# A minibinder against a Vibrio DNA transformation protein

The binder covers a largely helical surface of a DNA transformation protein from Vibrio. The site runs from the target's N-terminal helix, across a basic loop and the start of the following helix, to a partly hydrophobic patch nearer the C-terminus. All structures and outcomes here are computed, with no binding measurements behind them.

Target sequence: MRAALEVAKAERETQAQAKPDRLKDLPNLRLATERMLKKAGIDTVESLQTLGSVEAYKAVQRTHTAEVSLELLWALEGAIEGKHWSVIPQNRRDELLRHL

Starting binder, 78 residues: QNDYEILSEFYKEEDIEELENEVKEKVKKGYISLNSDADEIVDFLVGIDLIPFSSKKKAKIVKKVLREKFKEVLKELQ

Folding the sequences together gives this model.
């Protein structure tokens, strides 16, 4: 059971690295985050990549009815870089925070 | 505010259908069995999605509702 779920997790990570068509298929992003990005006018992987993590985060903050945590900023940066959000180093996080 | 209103803050009906279809696909391909722990399935499919947008209380409620929905999907595949 757990081995099959671990295989499915590995396949999803591989798919994300292959430049997927949908936001939900990027690293760190799933259906709810994709929906919130689309509400903010960020409909495509290319539009997220062009806009960048900081501006995408701000756009979601402006359109979301509840407070949005900084975890979204890390998730978006990781999605753009093709990396899990937890491996973003502190100096990069500080740089992103300076541009908020 | 009831549990389904809280769920709707994150997912439309079509999103729920998409999640349920993903559970069915994983069962057909052998990645999930009919005896799989529904909590692990919820964590795999949606756990990261809730972190930026919810309080701990709302996240628990959303996971609870999805857990029950996925249990129903697993039952119907029996």
């Amino acid at each position: 059971m757990r081995a099959a779920l671990e295989v499915a997790k590995a396949e999803r990570e591989t798919q994300a690295q292959a430049k997927p068509d949908r936001l939900k298929d990027l690293p760190n992003l799933r259906l709810a985050t994709e929906r919130m990005l689309k509400k903010a006018g960020i409909d495509t992987v290319e539009s997220l990549q062009t806009l960048g993590s900081v501006e995408a985060y701000k756009a979601v903050q402006r359109t979301h009815t509840a407070e949005v945590s900084l975890e979204l900023l890390w998730a978006l940066e990781g999605a753009i870089e093709g990396k899990h959000w937890s491996v973003i180093p502190q100096n990069r996080r500080d740089e992103l925070l300076r541009h908020l | 505010q009831n549990d389904y209103e809280i769920l709707s803050e994150f997912y439309k009906e079509e999103d729920i259908e998409e999640l349920e279809n993903e559970v069915k696909e994983k069962v057909k391909k052998g990645y999930i069995s009919l005896n799989s722990d529904a909590d692990e399935i919820v964590d795999f499919l949606v756990g990261i999605d809730l972190i930026p947008f919810s309080s701990k209380k709302k996240a628990k409620i959303v996971k609870k509702v999805l857990r029950e929905k996925f249990k129903e999907v697993l039952k119907e595949l029996q």

In the starting model, binder D49 hydrogen-bonds to the target backbone from R30 to T33. Acidic residues on binder helix 2 pair with target R12, R22, K24 and R35. Binder F44 lies against the N-terminal helix, and binder F53 sits among target M36, H64, V68 and L72. Swaps are always in the binder, and each variant is compared with its parent, the best design so far.

1. When F10H and E22Q are introduced, the predicted complex is far weaker. In the parent, F10 on helix 1 touches target M36, and E22 on helix 2 forms a salt bridge with target R12. The variant cannot be placed reliably on the target. Either a more polar ring or the lost charge could be responsible, and neither swap is kept.

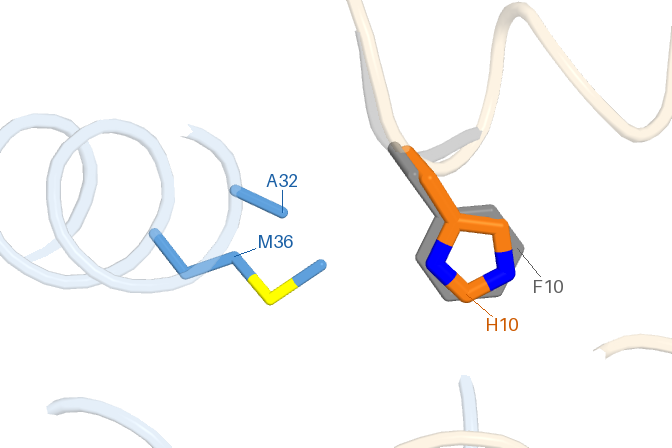
F10H laid onto the parent's pose, with the old side chain in gray, the new one in orange, and target A32 and M36 in blue. Here and below, any dashes link polar atoms that lie close in one sampled model; only those that persist from model to model count as bonds in the text.

2. Judged against the parent, the variant with F10I, Y11V, K12A and L45F has a much looser modelled hold. The parent's F10, Y11 and K12 rest against target M36, A32 and R35 respectively, while L45 on helix 3 grazes target R30. No dependable pose emerges. Shortening three neighboring side chains may uncover the target helix, but their effects cannot be separated from that of L45F.

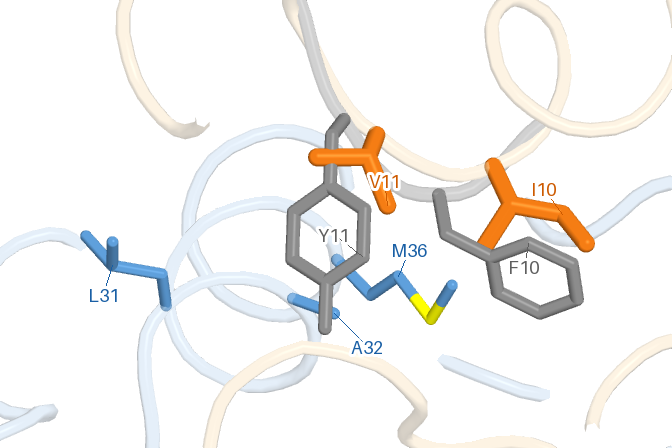
F10I and Y11V laid onto the parent's pose, beside target L31, A32 and M36.

3. Given K26Y and D49E, binding is expected to improve. On helix 2, Y26 touches target A8 as the lysine does. On helix 4, E49 keeps the hydrogen bonds to the target's R30–T33 backbone and T33 side chain, while binder E22 gains salt bridges with target K24 and R30. The longer acid or the aromatic ring may let the binder settle more favorably, though neither is tested alone. This variant becomes the parent.

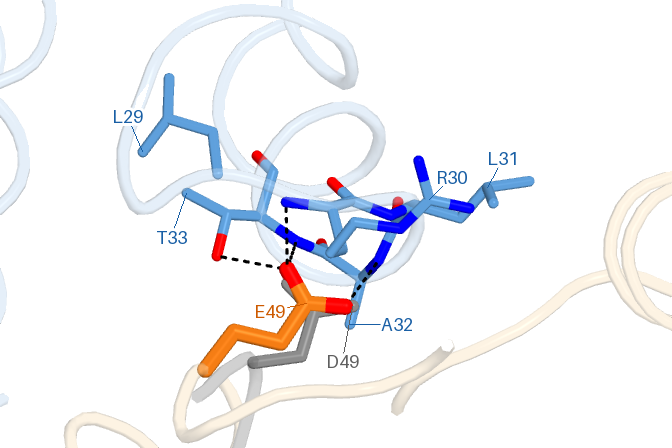
D49E with target L29, R30, L31, A32 and T33.

4. In silico, the E49T variant's affinity falls far below the parent's. E49 sits where a target helix begins, a place where free backbone NH groups and the helix dipole generally favor a negative charge. Threonine is short and neutral, so it probably cannot cap the helix this way, and the model finds no convincing placement. E49 stays.

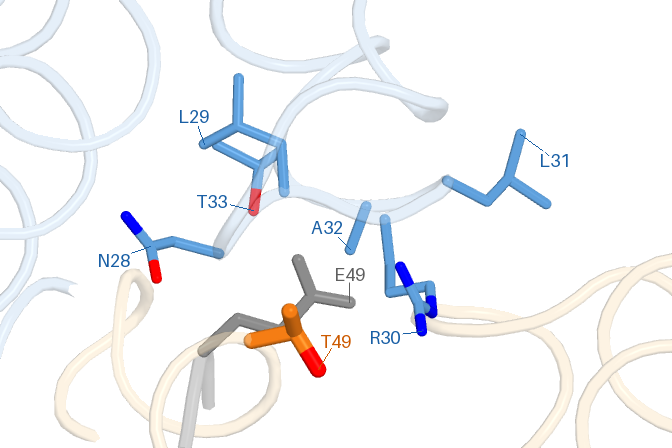
E49T with the target stretch from N28 to T33.

5. The binder with E14K, E22L, F44M and P52A is predicted to be a much weaker hit than the parent. K14 gives up the salt bridge to target R35, and L22 loses those to target K24 and R30. M44 leaves target L5, A8, K9 and R12 for E6. A52 keeps the backbone hydrogen bond to target S69 but loses contact with E71. The pose shifts, plausibly in part because two acids vanish opposite a basic surface, and the parent stands.

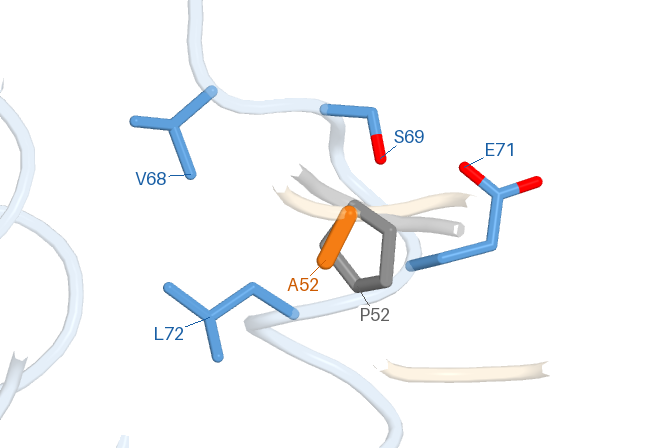
P52A with target V68, S69, E71 and L72.

6. When Y11S, D15M, E22Q and E49I are introduced, the computed complex is far weaker. The swaps remove the ring that covers target L31 and A32, the acids that pair with target R35, K24 and R30, and the helix-capping carboxylate. The resulting pose is too uncertain to interpret. Variant 4 suggests that losing E49 could be enough, so little can be said of the other swaps.

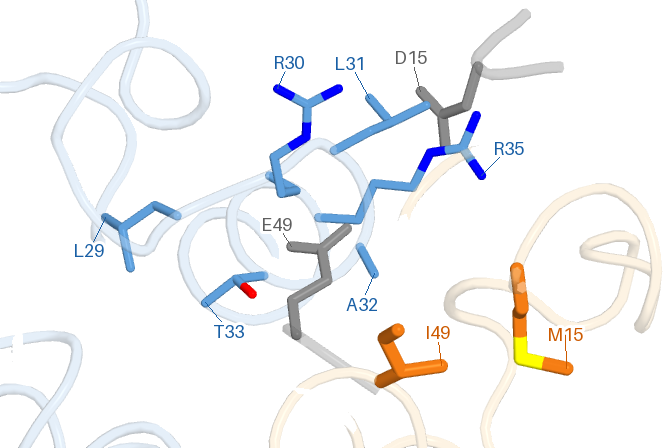
E49I and D15M with target L29 to T33 and R35.

7. Compared with the parent, the E40K variant has a looser predicted hold. E40 on helix 3 leans on target L5, which the lysine only brushes. Elsewhere, binder E14 loses its salt bridge to target R35, although binder E9 gains a backbone hydrogen bond there. The target's N-terminal stretch carries R2, K9 and R12, so an added positive charge may be unwelcome. E40 stays.

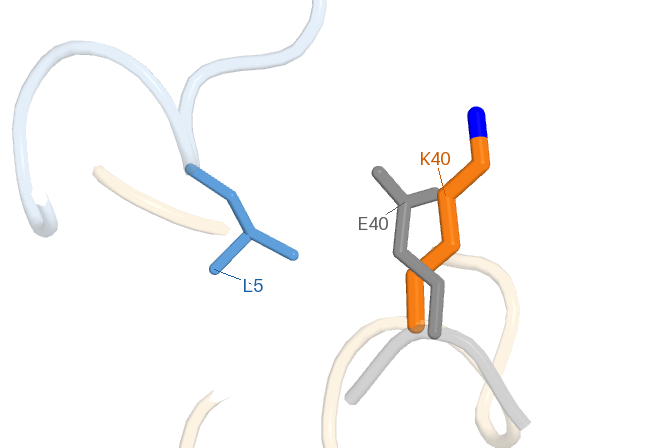
E40K with target L5.

8. Given F44Y, the model expects diminished binding. F44 on helix 3 nestles among target L5, A8, K9 and R12 and makes a backbone hydrogen bond with R12. Tyrosine retains only the L5 and K9 contacts, and binder E14 and D15 lose their salt bridges to target R35. The added hydroxyl probably keeps the ring from seating as well, and the swap is dropped.

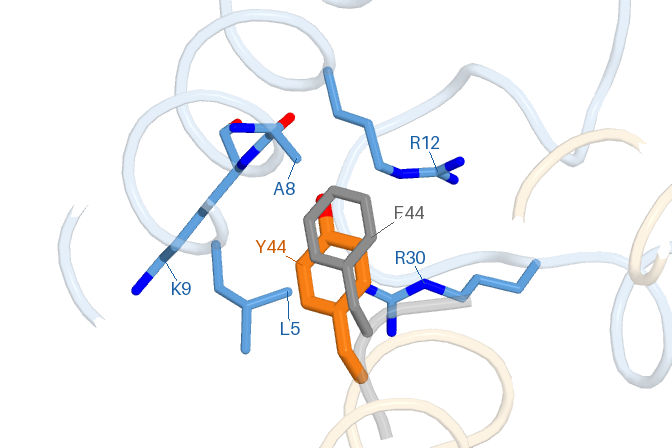
F44Y with target L5, A8, K9, R12 and R30.

9. In silico, the affinity of the variant with Y11I and E49Q declines sharply. In the parent, Y11 covers target L31 and A32, and E49 caps the same helix. The variant has no trustworthy pose. Glutamine has glutamate's reach without its charge, which hints that the charge matters, but the lost ring at position 11 may also contribute.

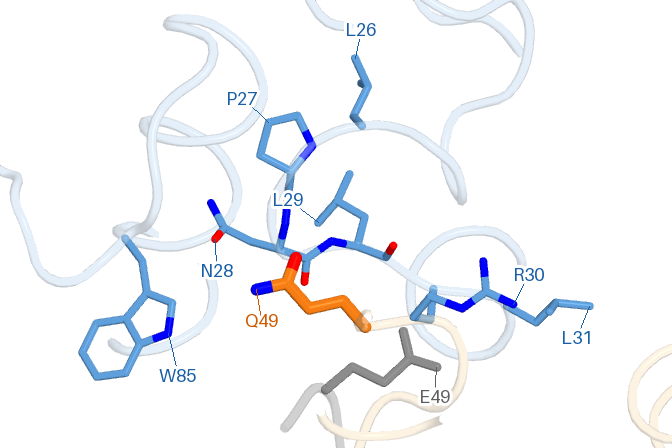
E49Q laid onto the parent's pose, with target L26 to L31 and W85.

10. With Y11R and F44Y, the binder is a far weaker predicted hit than the parent. Its position is unresolved, so the new contacts are unknown. F44Y alone costs less in variant 8, which points to added harm from Y11R. An arginine replacing the ring over target L31 and A32 may be repelled by nearby target R35.

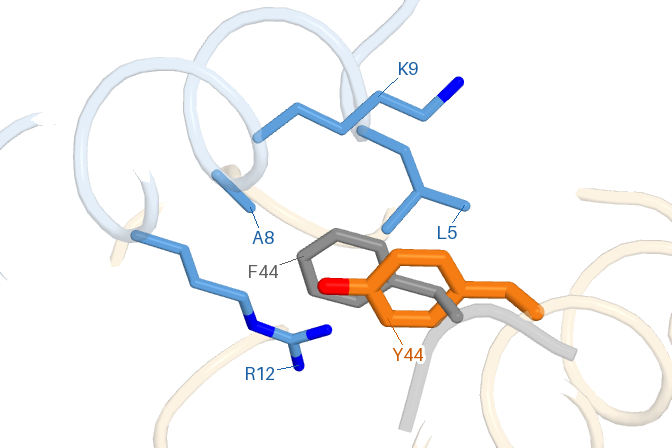
F44Y laid onto the parent's pose, with target L5, A8, K9 and R12.

11. When Y11F, K12E, I51K and P52G are introduced, the modelled complex is much weaker. F11 keeps target A32 but loses L31, while E12 still lies against target R35. K51 trades target E71 for W85 and a backbone hydrogen bond with S69. G52 keeps its own bond to target S69 but no longer touches E71 or L72. Salt bridges to target R22 and K24 also disappear. The losses are too scattered to assign to one swap, and the parent is unchanged.

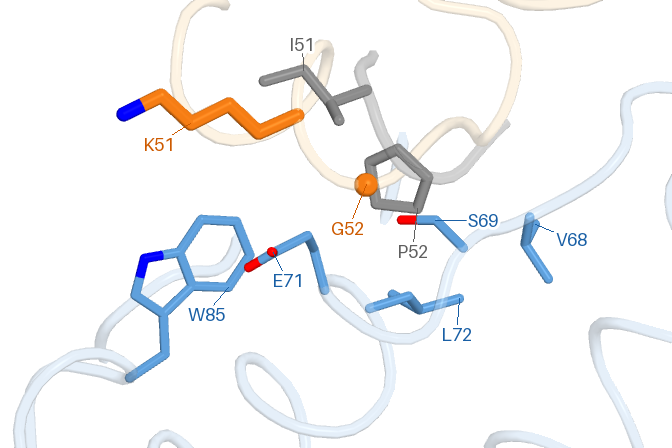
P52G and I51K with target V68, S69, E71, L72 and W85.

12. Set against the parent, the F44M variant's computed hold is looser. Methionine preserves the contacts with target L5 and A8 and the backbone hydrogen bond with R12, but no longer lies along K9 and R12. Binder I32 also parts from target L5. A flexible chain seems to cover this helix face less well than a flat phenyl ring, and F44 stays.

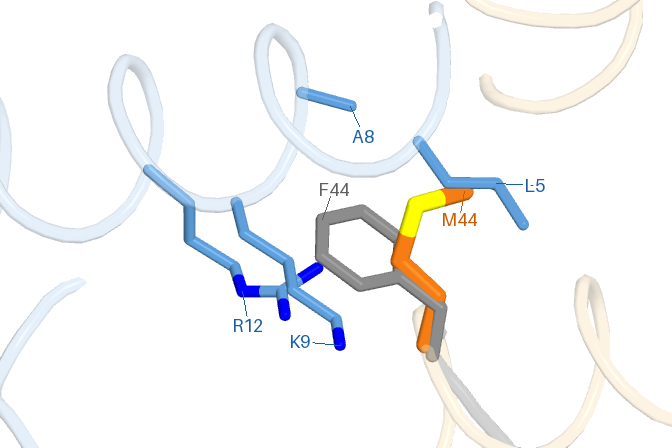
F44M with target L5, A8, K9 and R12.

13. Given L19F, L45A, E49A and F53H, expected binding is greatly diminished. F19 loses the leucine's contact with target L31, A45 loses the backbone hydrogen bond with target R30, and A49 makes no lasting contact. H53 leaves target T33, M36, V68 and L72 and merely skims A66. The binder moves to a different pose, probably because several anchors go together, and none of the swaps is kept.

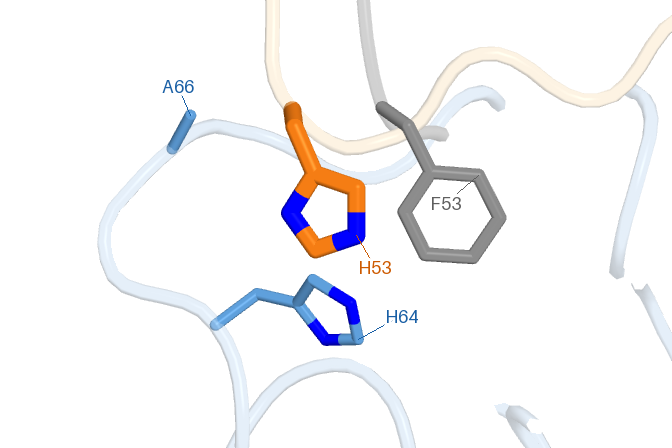
F53H with target H64 and A66, the parent being laid onto the variant's pose.

14. In silico, the K29Y variant's affinity drops far below the parent's. K29 on helix 2 has only a glancing contact with target E11, and tyrosine has no stable partner. Binder Y26 gains a hydrogen bond to target R12, while binder E14 loses its salt bridge to target R35. A positive charge near target E11 may help, but the contacts do not explain so large a loss.

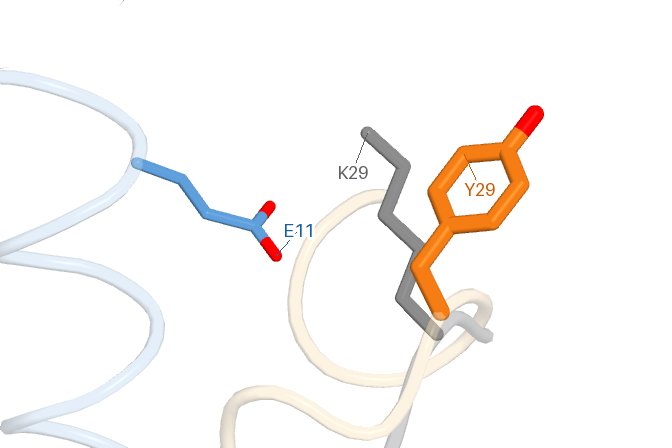
K29Y with target E11.

15. The binder with L19I is predicted to be a much weaker hit. L19 on helix 2 presses against target L31, whereas the variant finds no well-defined pose. Isoleucine is the same size but branches closer to the backbone, which may spoil a close fit or disturb the helix. L19 stays.

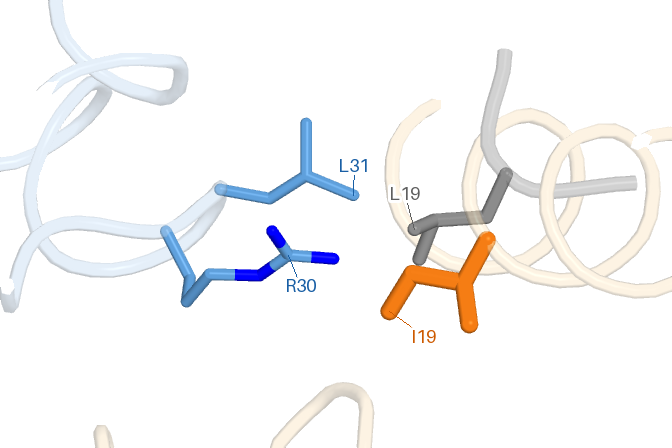
L19I with target R30 and L31.

16. When K12E is introduced, the predicted complex is tighter. K12, in the loop after helix 1, holds a positive charge close to target R35. Glutamate keeps the contact and presumably relieves the repulsion, although binder E40 slips off target L5. The same swap is present in variant 11, where its companions apparently outweigh it. This variant becomes the parent.

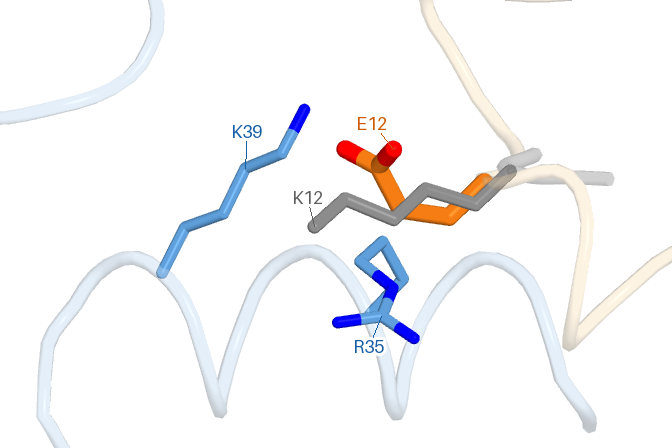
K12E with target R35 and K39.

17. Judged against this parent, the variant with E20M, Y31R, P52G and F53L has a firmer modelled hold. Position 20 has no lasting target contact before or after. In a binder loop, R31 keeps target V7 and A8 and replaces a hydrogen bond to target E11 with a salt bridge. G52 retains the backbone bond to target S69 but gives up E71 and L72. L53 keeps target T33, M36, H64 and L72, exchanges V68 for A32, and adds a backbone hydrogen bond with H64. Among the losses elsewhere are binder K29's salt bridge to target E11 and E49's bond to target L31. The new charge pair and the reseated position 53 are plausible causes, but no swap is isolated. All four are kept.

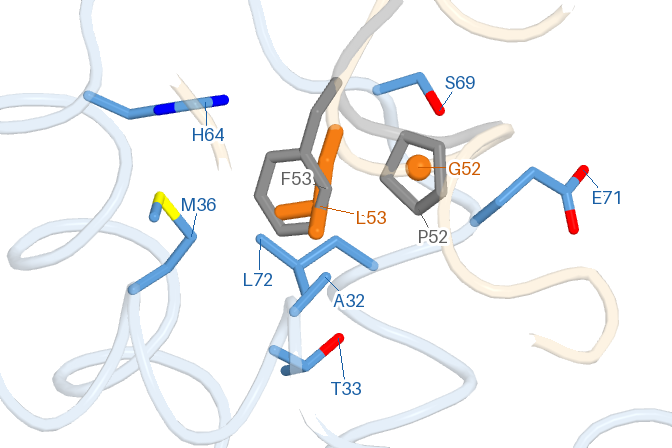
F53L and P52G with target A32, T33, M36, H64, S69, E71 and L72.

The best design is variant 17, which carries K12E, E20M, K26Y, Y31R, D49E, P52G and F53L. It is predicted to bind far better than the starting binder, and its interface is modelled with confidence.

Final sequence: QNDYEILSEFYEEEDIEELMNEVKEYVKKGRISLNSDADEIVDFLVGIELIGLSSKKKAKIVKKVLREKFKEVLKELQ

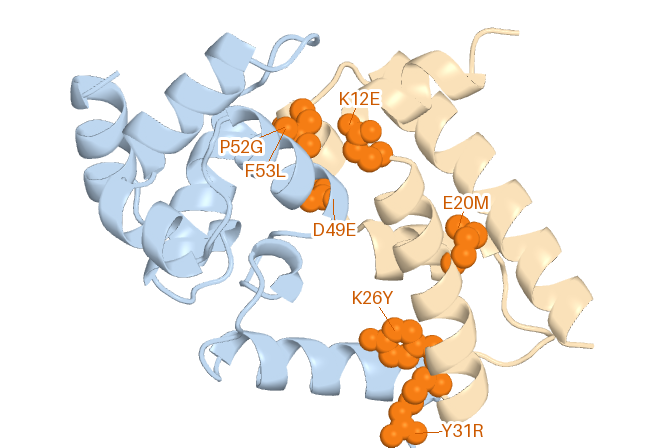
The whole final complex, with the target in pale blue, the binder in pale orange, and side chains that differ from the start as orange spheres.

## What the target wants from a binder

The predictions favor a carboxylate at binder position 49, capping the target helix that begins after R30. The best design uses glutamate, and every variant with a neutral residue there fares far worse, though only threonine is tested alone. They also favor acids at binder positions 12, 14, 15, 18 and 22, facing target R22, K24, R30, R35 and K39. Positive charge appears to suit the spot opposite target E11, where the binder has R31 and, nearby, K29.

The hydrophobic contacts appear sensitive to shape. Against the target's N-terminal helix, the models prefer phenylalanine at binder position 44 to tyrosine or methionine. Against target L31, they prefer leucine at position 19 to isoleucine. Combined swaps give less direct support for tyrosine at position 11 and a nonpolar side chain at position 53, near target M36 and L72. Position 52 bonds to target S69 through its backbone, whether it is proline, alanine or glycine.

The predictions argue against neutralizing position 49, placing positive charge near target R35 or at binder position 40, replacing K29 with tyrosine, and assuming that a similar side chain can stand in for L19 or F44.